# A nanobody against an Ilyobacter FMN-binding domain protein

The target is an FMN-binding domain protein from the bacterium Ilyobacter, and the sequence used may be one domain of it.

Target sequence: MKKILIGIFVISSLAFGKLQDGKYYVEAEKAEWGWKPFTYMVVKNSEIIEVKHDRKNKKGEIATKDKKYNQSMAKKQGIGIKDAVSKLERDFMKSKDIEEIDSIAGATSTSKEFKAMMRYLVHKAEKGQSGQYKIPNKELK

Starting nanobody (VHH), 113 residues: QVQLQESGGGLVQAGGSLRLSCAASGNSISDLYVGWYRQAPGKEREFVAAINRDGSTYYADSVKGRFTISRDNAKNTVYLQMNSLKPEDTAVYYCASLLTGYWGQGTQVTVSS

Predicted structure:
């Protein structure tokens, strides 16, 4: 009583979703009100093992770590960038499918930026084109 | 699926008070980041108040000191206590689960002069 079941399942899993190993980075071409969104993604063994989305200013300060940025955003929109980004990143790492990620109420711009940048980086990884990129701000809206 | 239902809206004289409720189902309110937003006719929806999972609260400058957001985990409900109401507070008030993107259907608040 012997069966060769393993080979069949392995073949079907190899047919799709092949991402090339590497580091992939994108940022907006222009800052808006002093802050520029960026995203990086790391692929290892054809799996996405790290995603980070944030905003930076020209001093190199990071929005998710800036107390004043987070409090100001929360007072205007109900939620700060740290909480919004943490949720988006966690949800993406769970599903690995950017189209299944719900936007964050009160953080629509952050959600749109994240999704657009992740679509861009996944596309680059499918082509093995690791590196650093810039994307026009209109593509993030 | 999270579902949110607002209640407690109505007509009130300027200077009066109302308490809005946002009852959650499909999830524990203690696991939600809940916000209140309002929309007056011809205006964009604007932030009012929010309560994070850890109990941290945030208020728009226009309501700070007059409105209080709170949470009752036993009743699975978030409240917005609105005091010293002004005609400018007239709007449809919505609650939202911020991290899941679900919105209630809204409750009308009308403040007459």
């Amino acid at each position: 009583m012997k069966k060769i079941l393993i080979g069949i399942f392995v073949i079907s899993s190899l047919a799709f979703g092949k991402l090339q190993d590497g580091k992939y980075y994108v940022e907006a071409e222009k800052a808006e009100w002093g802050w520029k969104p960026f995203t990086y993604m790391v692929v290892k063994n054809s799996e996405i093992i790290e995603v980070k989305h944030d905003r930076k200013n020209k001093k190199g300060e990071i929005a998710t770590k800036d107390k004043k940025y987070n409090q100001s955003m929360a007072k205007k929109q109900g939620i700060g960038i740290k909480d919004a980004v943490s949720k988006l990143e966690r949800d993406f790492m769970k599903s690995k499918d950017i189209e299944e990620i719900d936007s964050i109420a009160g953080a629509t711009s952050t959600s749109k930026e994240f999704k657009a940048m992740m679509r861009y980086l996944v596309h680059k990884a499918e082509k093995g084109q690791s590196g650093q990129y810039k994307i026009p701000n209109k593509e993030l809206k | 699926q999270v579902q949110l239902q607002e209640s407690g809206g109505g007509l009130v004289q300027a200077g009066g008070s109302l308490r809005l409720s946002c009852a959650a189902s499909g999830n524990s309110i203690s696991d939600l980041y809940v916000g209140w937003y309002r929309q007056a006719p011809g205006k964009e929806r604007e932030f009012v108040a929010a309560i994070n999972r850890d109990g941290s609260t945030y208020y728009a400058d226009s309501v700070k000191g007059r409105f209080t957001i709170s949470r009752d985990n036993a009743k699975n409900t978030v409240y917005l206590q609105m005091n010293s109401l002004k005609p400018e507070d007239t709007a449809v008030y919505y609650c939202a689960s911020l991290l899941t993107g679900y919105w209630g259907q809204g409750t009308q608040v009308t403040v007459s002069s």

Numbering runs sequentially along each chain and follows no antibody scheme. The site on the target comprises helical residues Ala74 to Gln77, Asp83 and Lys87, together with loop residues Gly78, Ile79 and Asp102 to Gly106. The nanobody meets it with all three CDRs and part of its framework.

Every structure and outcome here is computed, and none rests on a measurement. Each round makes one swap in the reference, the best design up to that point.

## 1. Tyr58Met

Swapping Tyr58 in CDR2 for methionine gives a poorer predicted binder. The tyrosine rests against the target's Ala74, whereas the variant cannot be placed reliably on the target. A flat ring may cover this patch of helix better than a flexible chain does. The starting design remains the reference.

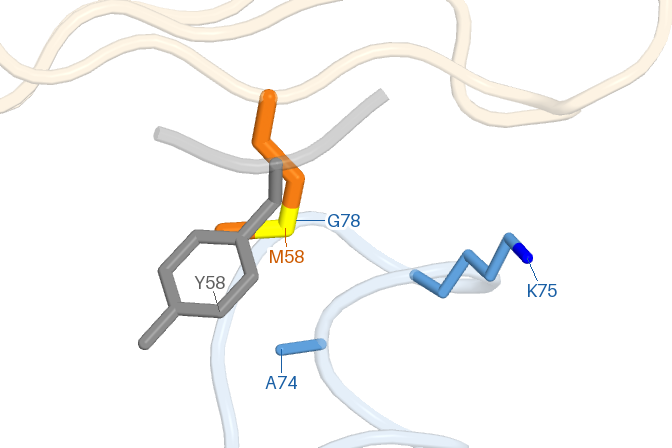
Tyr58Met beside the target's Ala74, Lys75 and Gly78, with the old side chain in gray, the new one in orange and target residues in blue. Dashes in these pictures mark polar contacts in a single prediction; a bond that most other predictions lack is treated as absent in the text.

## 2. Leu99Gly

With Leu99Gly in CDR3, the nanobody is much less likely to bind, by the model. Leucine lies against the target's Ile79 and Lys87, and without it no dependable binding arrangement emerges. Glycine probably leaves this surface uncovered and may also loosen the loop. The swap is dropped.

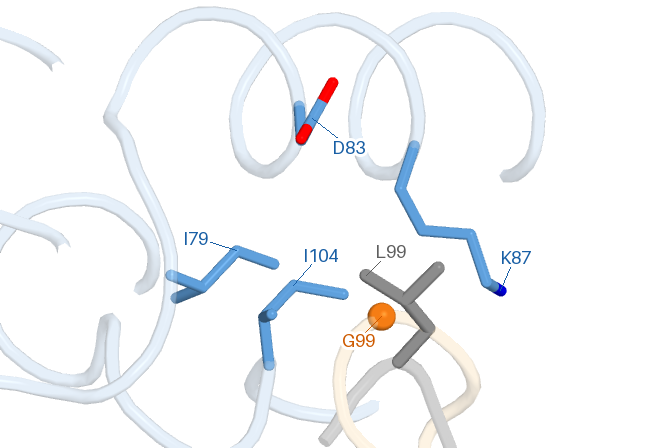
Leu99Gly with the target's Ile79, Asp83, Lys87 and Ile104.

## 3. Leu99Phe

Leu99Phe is expected to enhance affinity greatly. Phenylalanine keeps leucine's contacts with the target's Ile79 and Lys87 and also reaches Asp83. The broader ring plausibly fills more of the space between the isoleucine and the carbon stems of the charged residues.

Elsewhere, the binder's Lys64 no longer sits near the target's similarly charged Lys75, and its Leu98 loses contact with the target's Gly78. This variant becomes the reference.

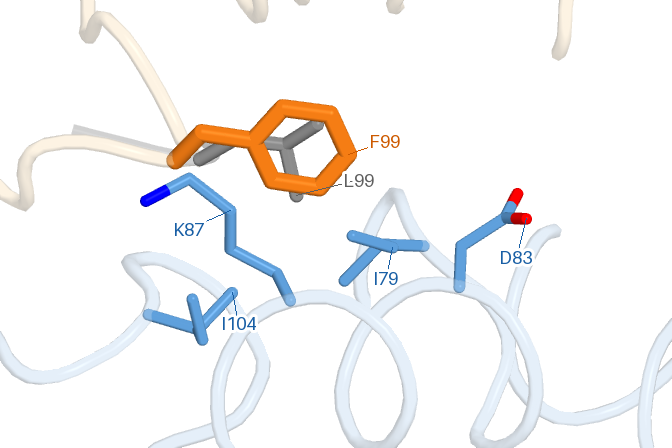
Leu99Phe with the target's Ile79, Asp83, Lys87 and Ile104.

## 4. Ser97Thr

Ser97Thr in CDR3 yields a far poorer predicted binder. Either residue only grazes the target's Ala105, but contacts shift around the target's Gly78, which stops nestling against the binder's Tyr33 and Ala50 and meets Leu98 instead. The extra methyl group may nudge the interface out of register. The binder's Arg53 also parts from the target's Arg90, but any relief of repulsion seems insufficient. Ser97 stays.

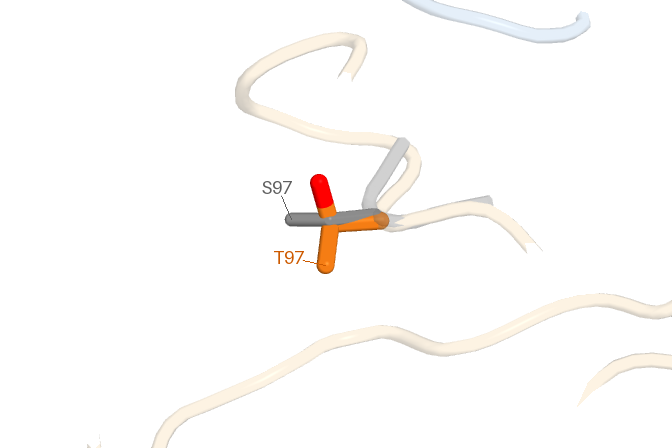
Ser97Thr, with no target residue near enough to be drawn.

## 5. Ala96Glu

Ala96Glu, at the base of CDR3, is expected to reduce affinity sharply. Alanine just brushes the target's Ala105, and the glutamate variant finds no convincing placement. A long, charged side chain may lack both room and a partner here. The reference is unchanged.

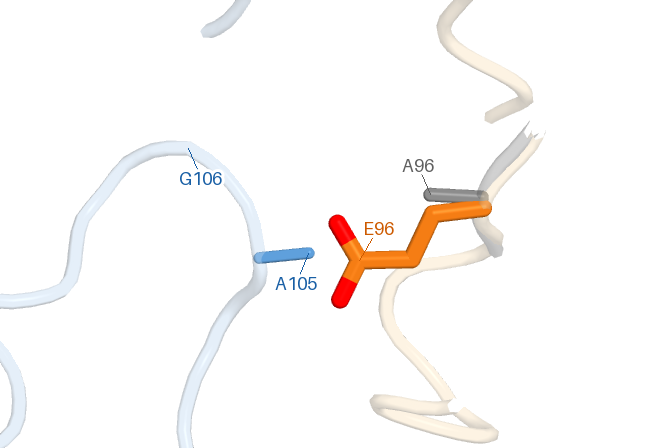
Ala96Glu laid onto the earlier design's pose, near the target's Ala105 and Gly106.

## 6. Tyr33Phe

By the model, Tyr33Phe in CDR1 makes binding much less likely. Tyrosine hydrogen-bonds to the backbone of the target's Gly78 and lies against Gly78 and Ile79. Phenylalanine, which lacks the hydroxyl, keeps only the Ile79 contact.

The binder's Ala50 also leaves Gly78, while its Phe99 trades the target's Asp83 for Ile104. The hydroxyl appears to anchor the nanobody where glycine leaves the target's backbone accessible. Tyr33 is retained.

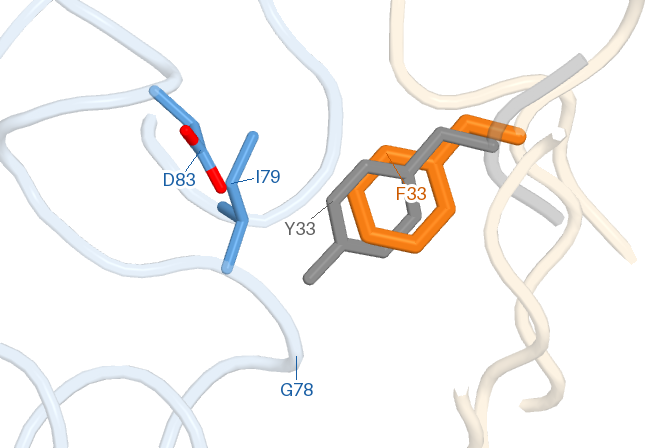
Tyr33Phe with the target's Gly78, Ile79 and Asp83.

## 7. Tyr33Arg

The Tyr33Arg variant is a much poorer predicted binder. Arginine can donate hydrogen bonds and could in principle pair with the target's Asp83, yet no well-defined complex results. Together with round 6, this suggests that the target's Gly78 and Ile79 call for both a ring and a well-placed hydroxyl. The swap is discarded.

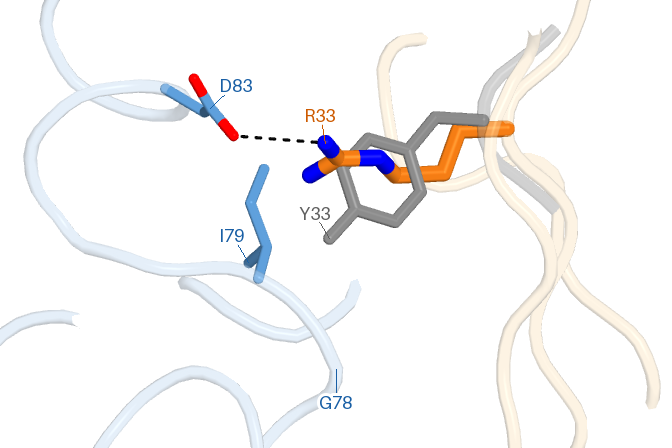
Tyr33Arg with the target's Gly78, Ile79 and Asp83.

## 8. Asn52Gly

A large loss of affinity is expected from Asn52Gly in CDR2. Asparagine touches the target's Asp83 only lightly in the reference, though the two are hydrogen-bonded in the starting design. With glycine, the nanobody's placement is uncertain. So light a contact hardly explains the loss, and added loop flexibility may contribute. Asn52 stays.

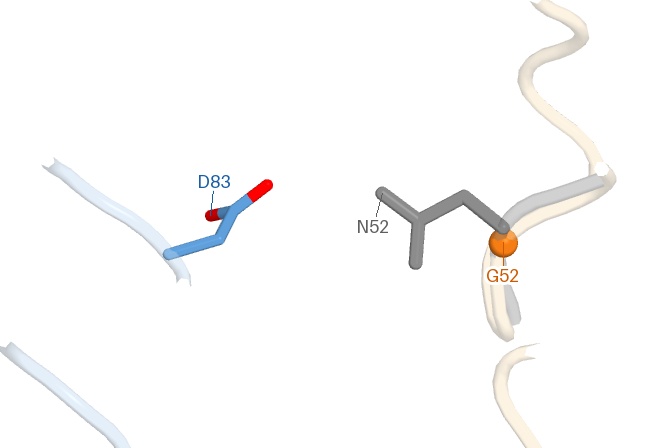
Asn52Gly beside the target's Asp83.

## 9. Arg53Ile

Arg53Ile in CDR2 produces a better predicted binder. The arginine sits close to the target's Arg90, bringing positive charges together, whereas isoleucine makes no persistent contact with the target. The gain therefore probably comes from removing repulsion. The new reference carries Ile53 along with Phe99.

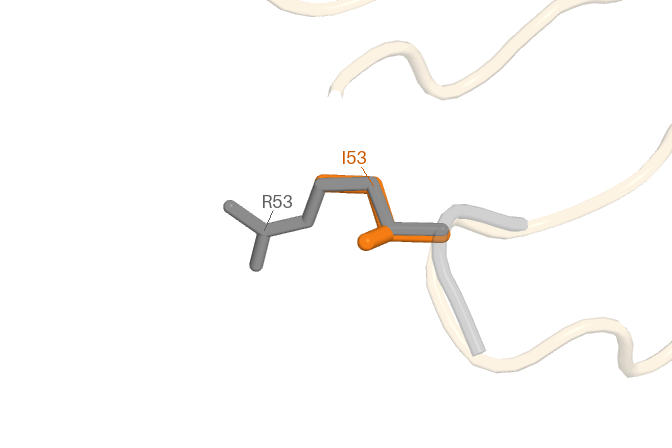
Arg53Ile, with no target residue within drawing distance.

## 10. Gly101Glu

Gly101Glu in CDR3 leaves the nanobody far less likely to bind, by the model. Glycine skims the target's Ser103 and Ala105. The variant docks differently, with a backbone hydrogen bond linking Glu101 to the target's Lys82. Glutamate's length or charge may be hard to accommodate in the original arrangement. The swap is not kept.

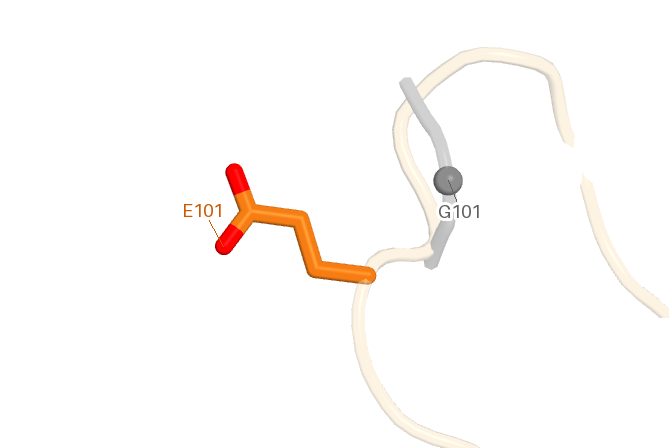
Gly101Glu with the old binder laid onto the new pose and no target residue close enough to be drawn.

## 11. Phe99Leu

Reverting position 99 with Phe99Leu is expected to reduce affinity greatly. In the current reference, the ring contacts the target's Ile79, Asp83, Lys87 and Ile104, while leucine reaches only Ile79 and Lys87. This mirrors round 3 and supports the idea that wider coverage matters. Phe99 remains.

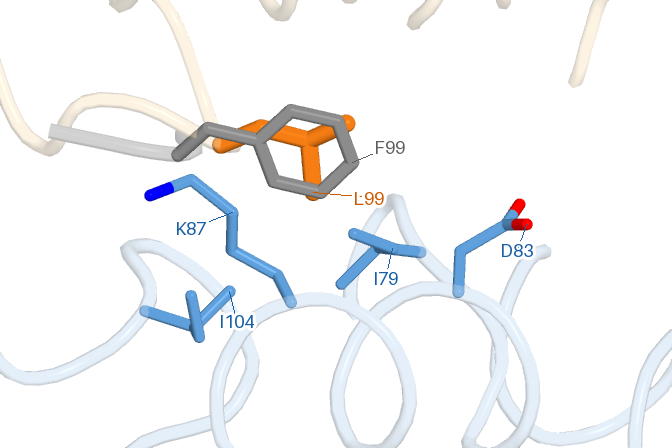
Phe99Leu with the target's Ile79, Asp83, Lys87 and Ile104.

## 12. Phe99Val

Phe99Val makes a far poorer predicted binder. The ring's spread of contacts gives way to a complex with no trustworthy geometry. Valine is nonpolar but shorter even than leucine, so hydrophobicity without reach seems inadequate. The reference keeps phenylalanine.

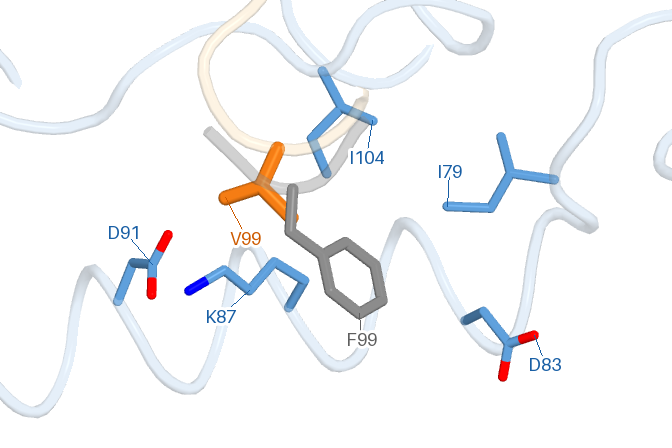
Phe99Val with the target's Ile79, Asp83, Lys87, Asp91 and Ile104.

## 13. Ala96Asn

With Ala96Asn, binding is much less likely, by the model. Alanine lies just within reach of the target's Ala105, and the variant settles into no clear position. Since neutral asparagine fares badly, as glutamate does, size or polarity is a likelier cause than charge alone. Ala96 stays.

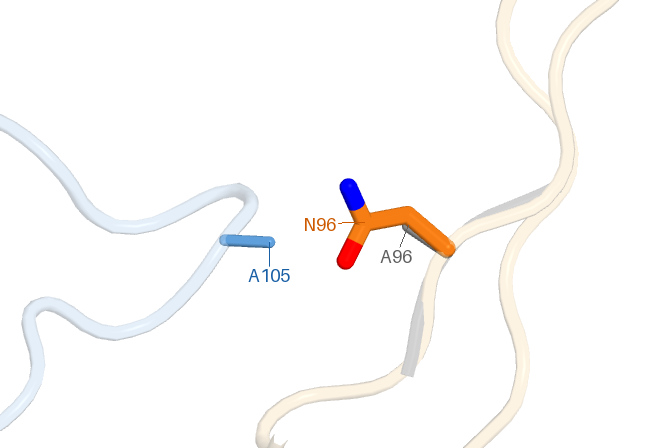
Ala96Asn laid onto the earlier design's pose, next to the target's Ala105.

## 14. Leu98Phe

Leu98Phe in CDR3 is expected to cause a steep fall in affinity. Leucine fits against the target's Ile79 and Ala105, and its backbone hydrogen-bonds to that of Ala105. The variant has no reliable bound structure. A rigid ring may crowd this space and disturb the backbone pairing, although the same ring suits position 99. Leu98 is retained.

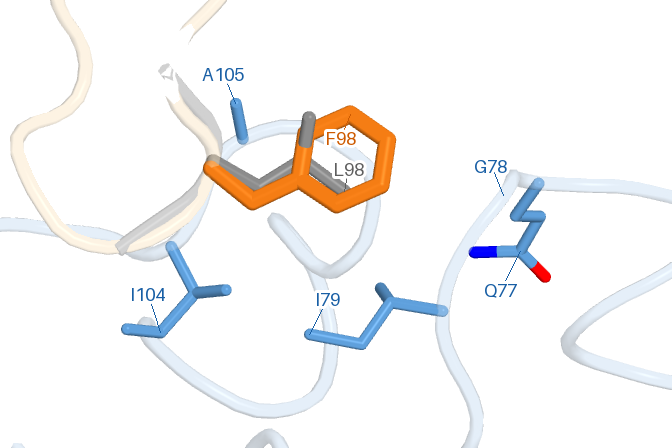
Leu98Phe with the target's Gln77, Gly78, Ile79, Ile104 and Ala105.

## 15. Gly101Asn

Gly101Asn gives a better predicted binder. Where glycine only skims the target's Ser103 and Ala105, asparagine sits against Ser103. Shorter than glutamate and uncharged, its amide plausibly suits this polar edge of the site. The swap is carried forward.

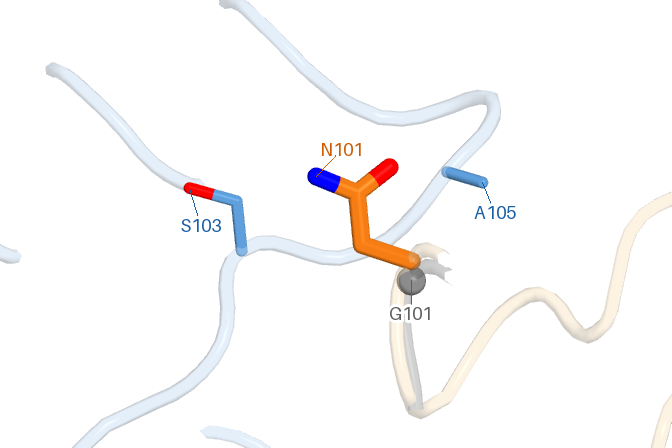
Gly101Asn with the target's Ser103 and Ala105.

## The resulting design

The best design overall combines Arg53Ile, Leu99Phe and Gly101Asn. It is a far better predicted binder than the starting nanobody, and its interface is modelled with confidence.

Final sequence: QVQLQESGGGLVQAGGSLRLSCAASGNSISDLYVGWYRQAPGKEREFVAAINIDGSTYYADSVKGRFTISRDNAKNTVYLQMNSLKPEDTAVYYCASLFTNYWGQGTQVTVSS

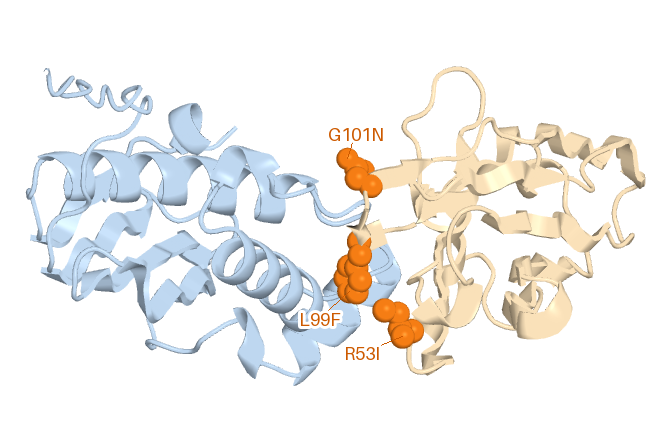
The whole final complex, with the target in pale blue, the binder in pale orange and side chains that differ from the start as orange spheres.

## What this target wants from a binder

The predictions favor nonpolar cover around the target's Ile79, secured by hydrogen bonds to nearby backbone. On the binder, this means tyrosine at 33 to bond with the target's Gly78, leucine at 98 against its Ala105, and a broad aromatic ring at 99 spanning its Ile79, Lys87 and Ile104. Asparagine is favored at 52, facing the target's Asp83, and at 101, beside its Ser103. An uncharged residue at 53 avoids likely repulsion from the target's Arg90.

The binder's Phe47, Ala50 and Tyr58 cover the target from Ala74 to Gly78. In the final model, framework Tyr37 also bonds to the backbone of the target's Gln77, Asp61 forms a salt bridge with its Lys75, and Trp103 rests on its Ala105. Of these supporting positions only 58 is varied, and tyrosine is preferred there to methionine.

The predictions disfavor enlarging the binder's Ala96, Ser97 or Leu98, shrinking Phe99, replacing Tyr33, and placing glycine at 52 or glutamate at 101.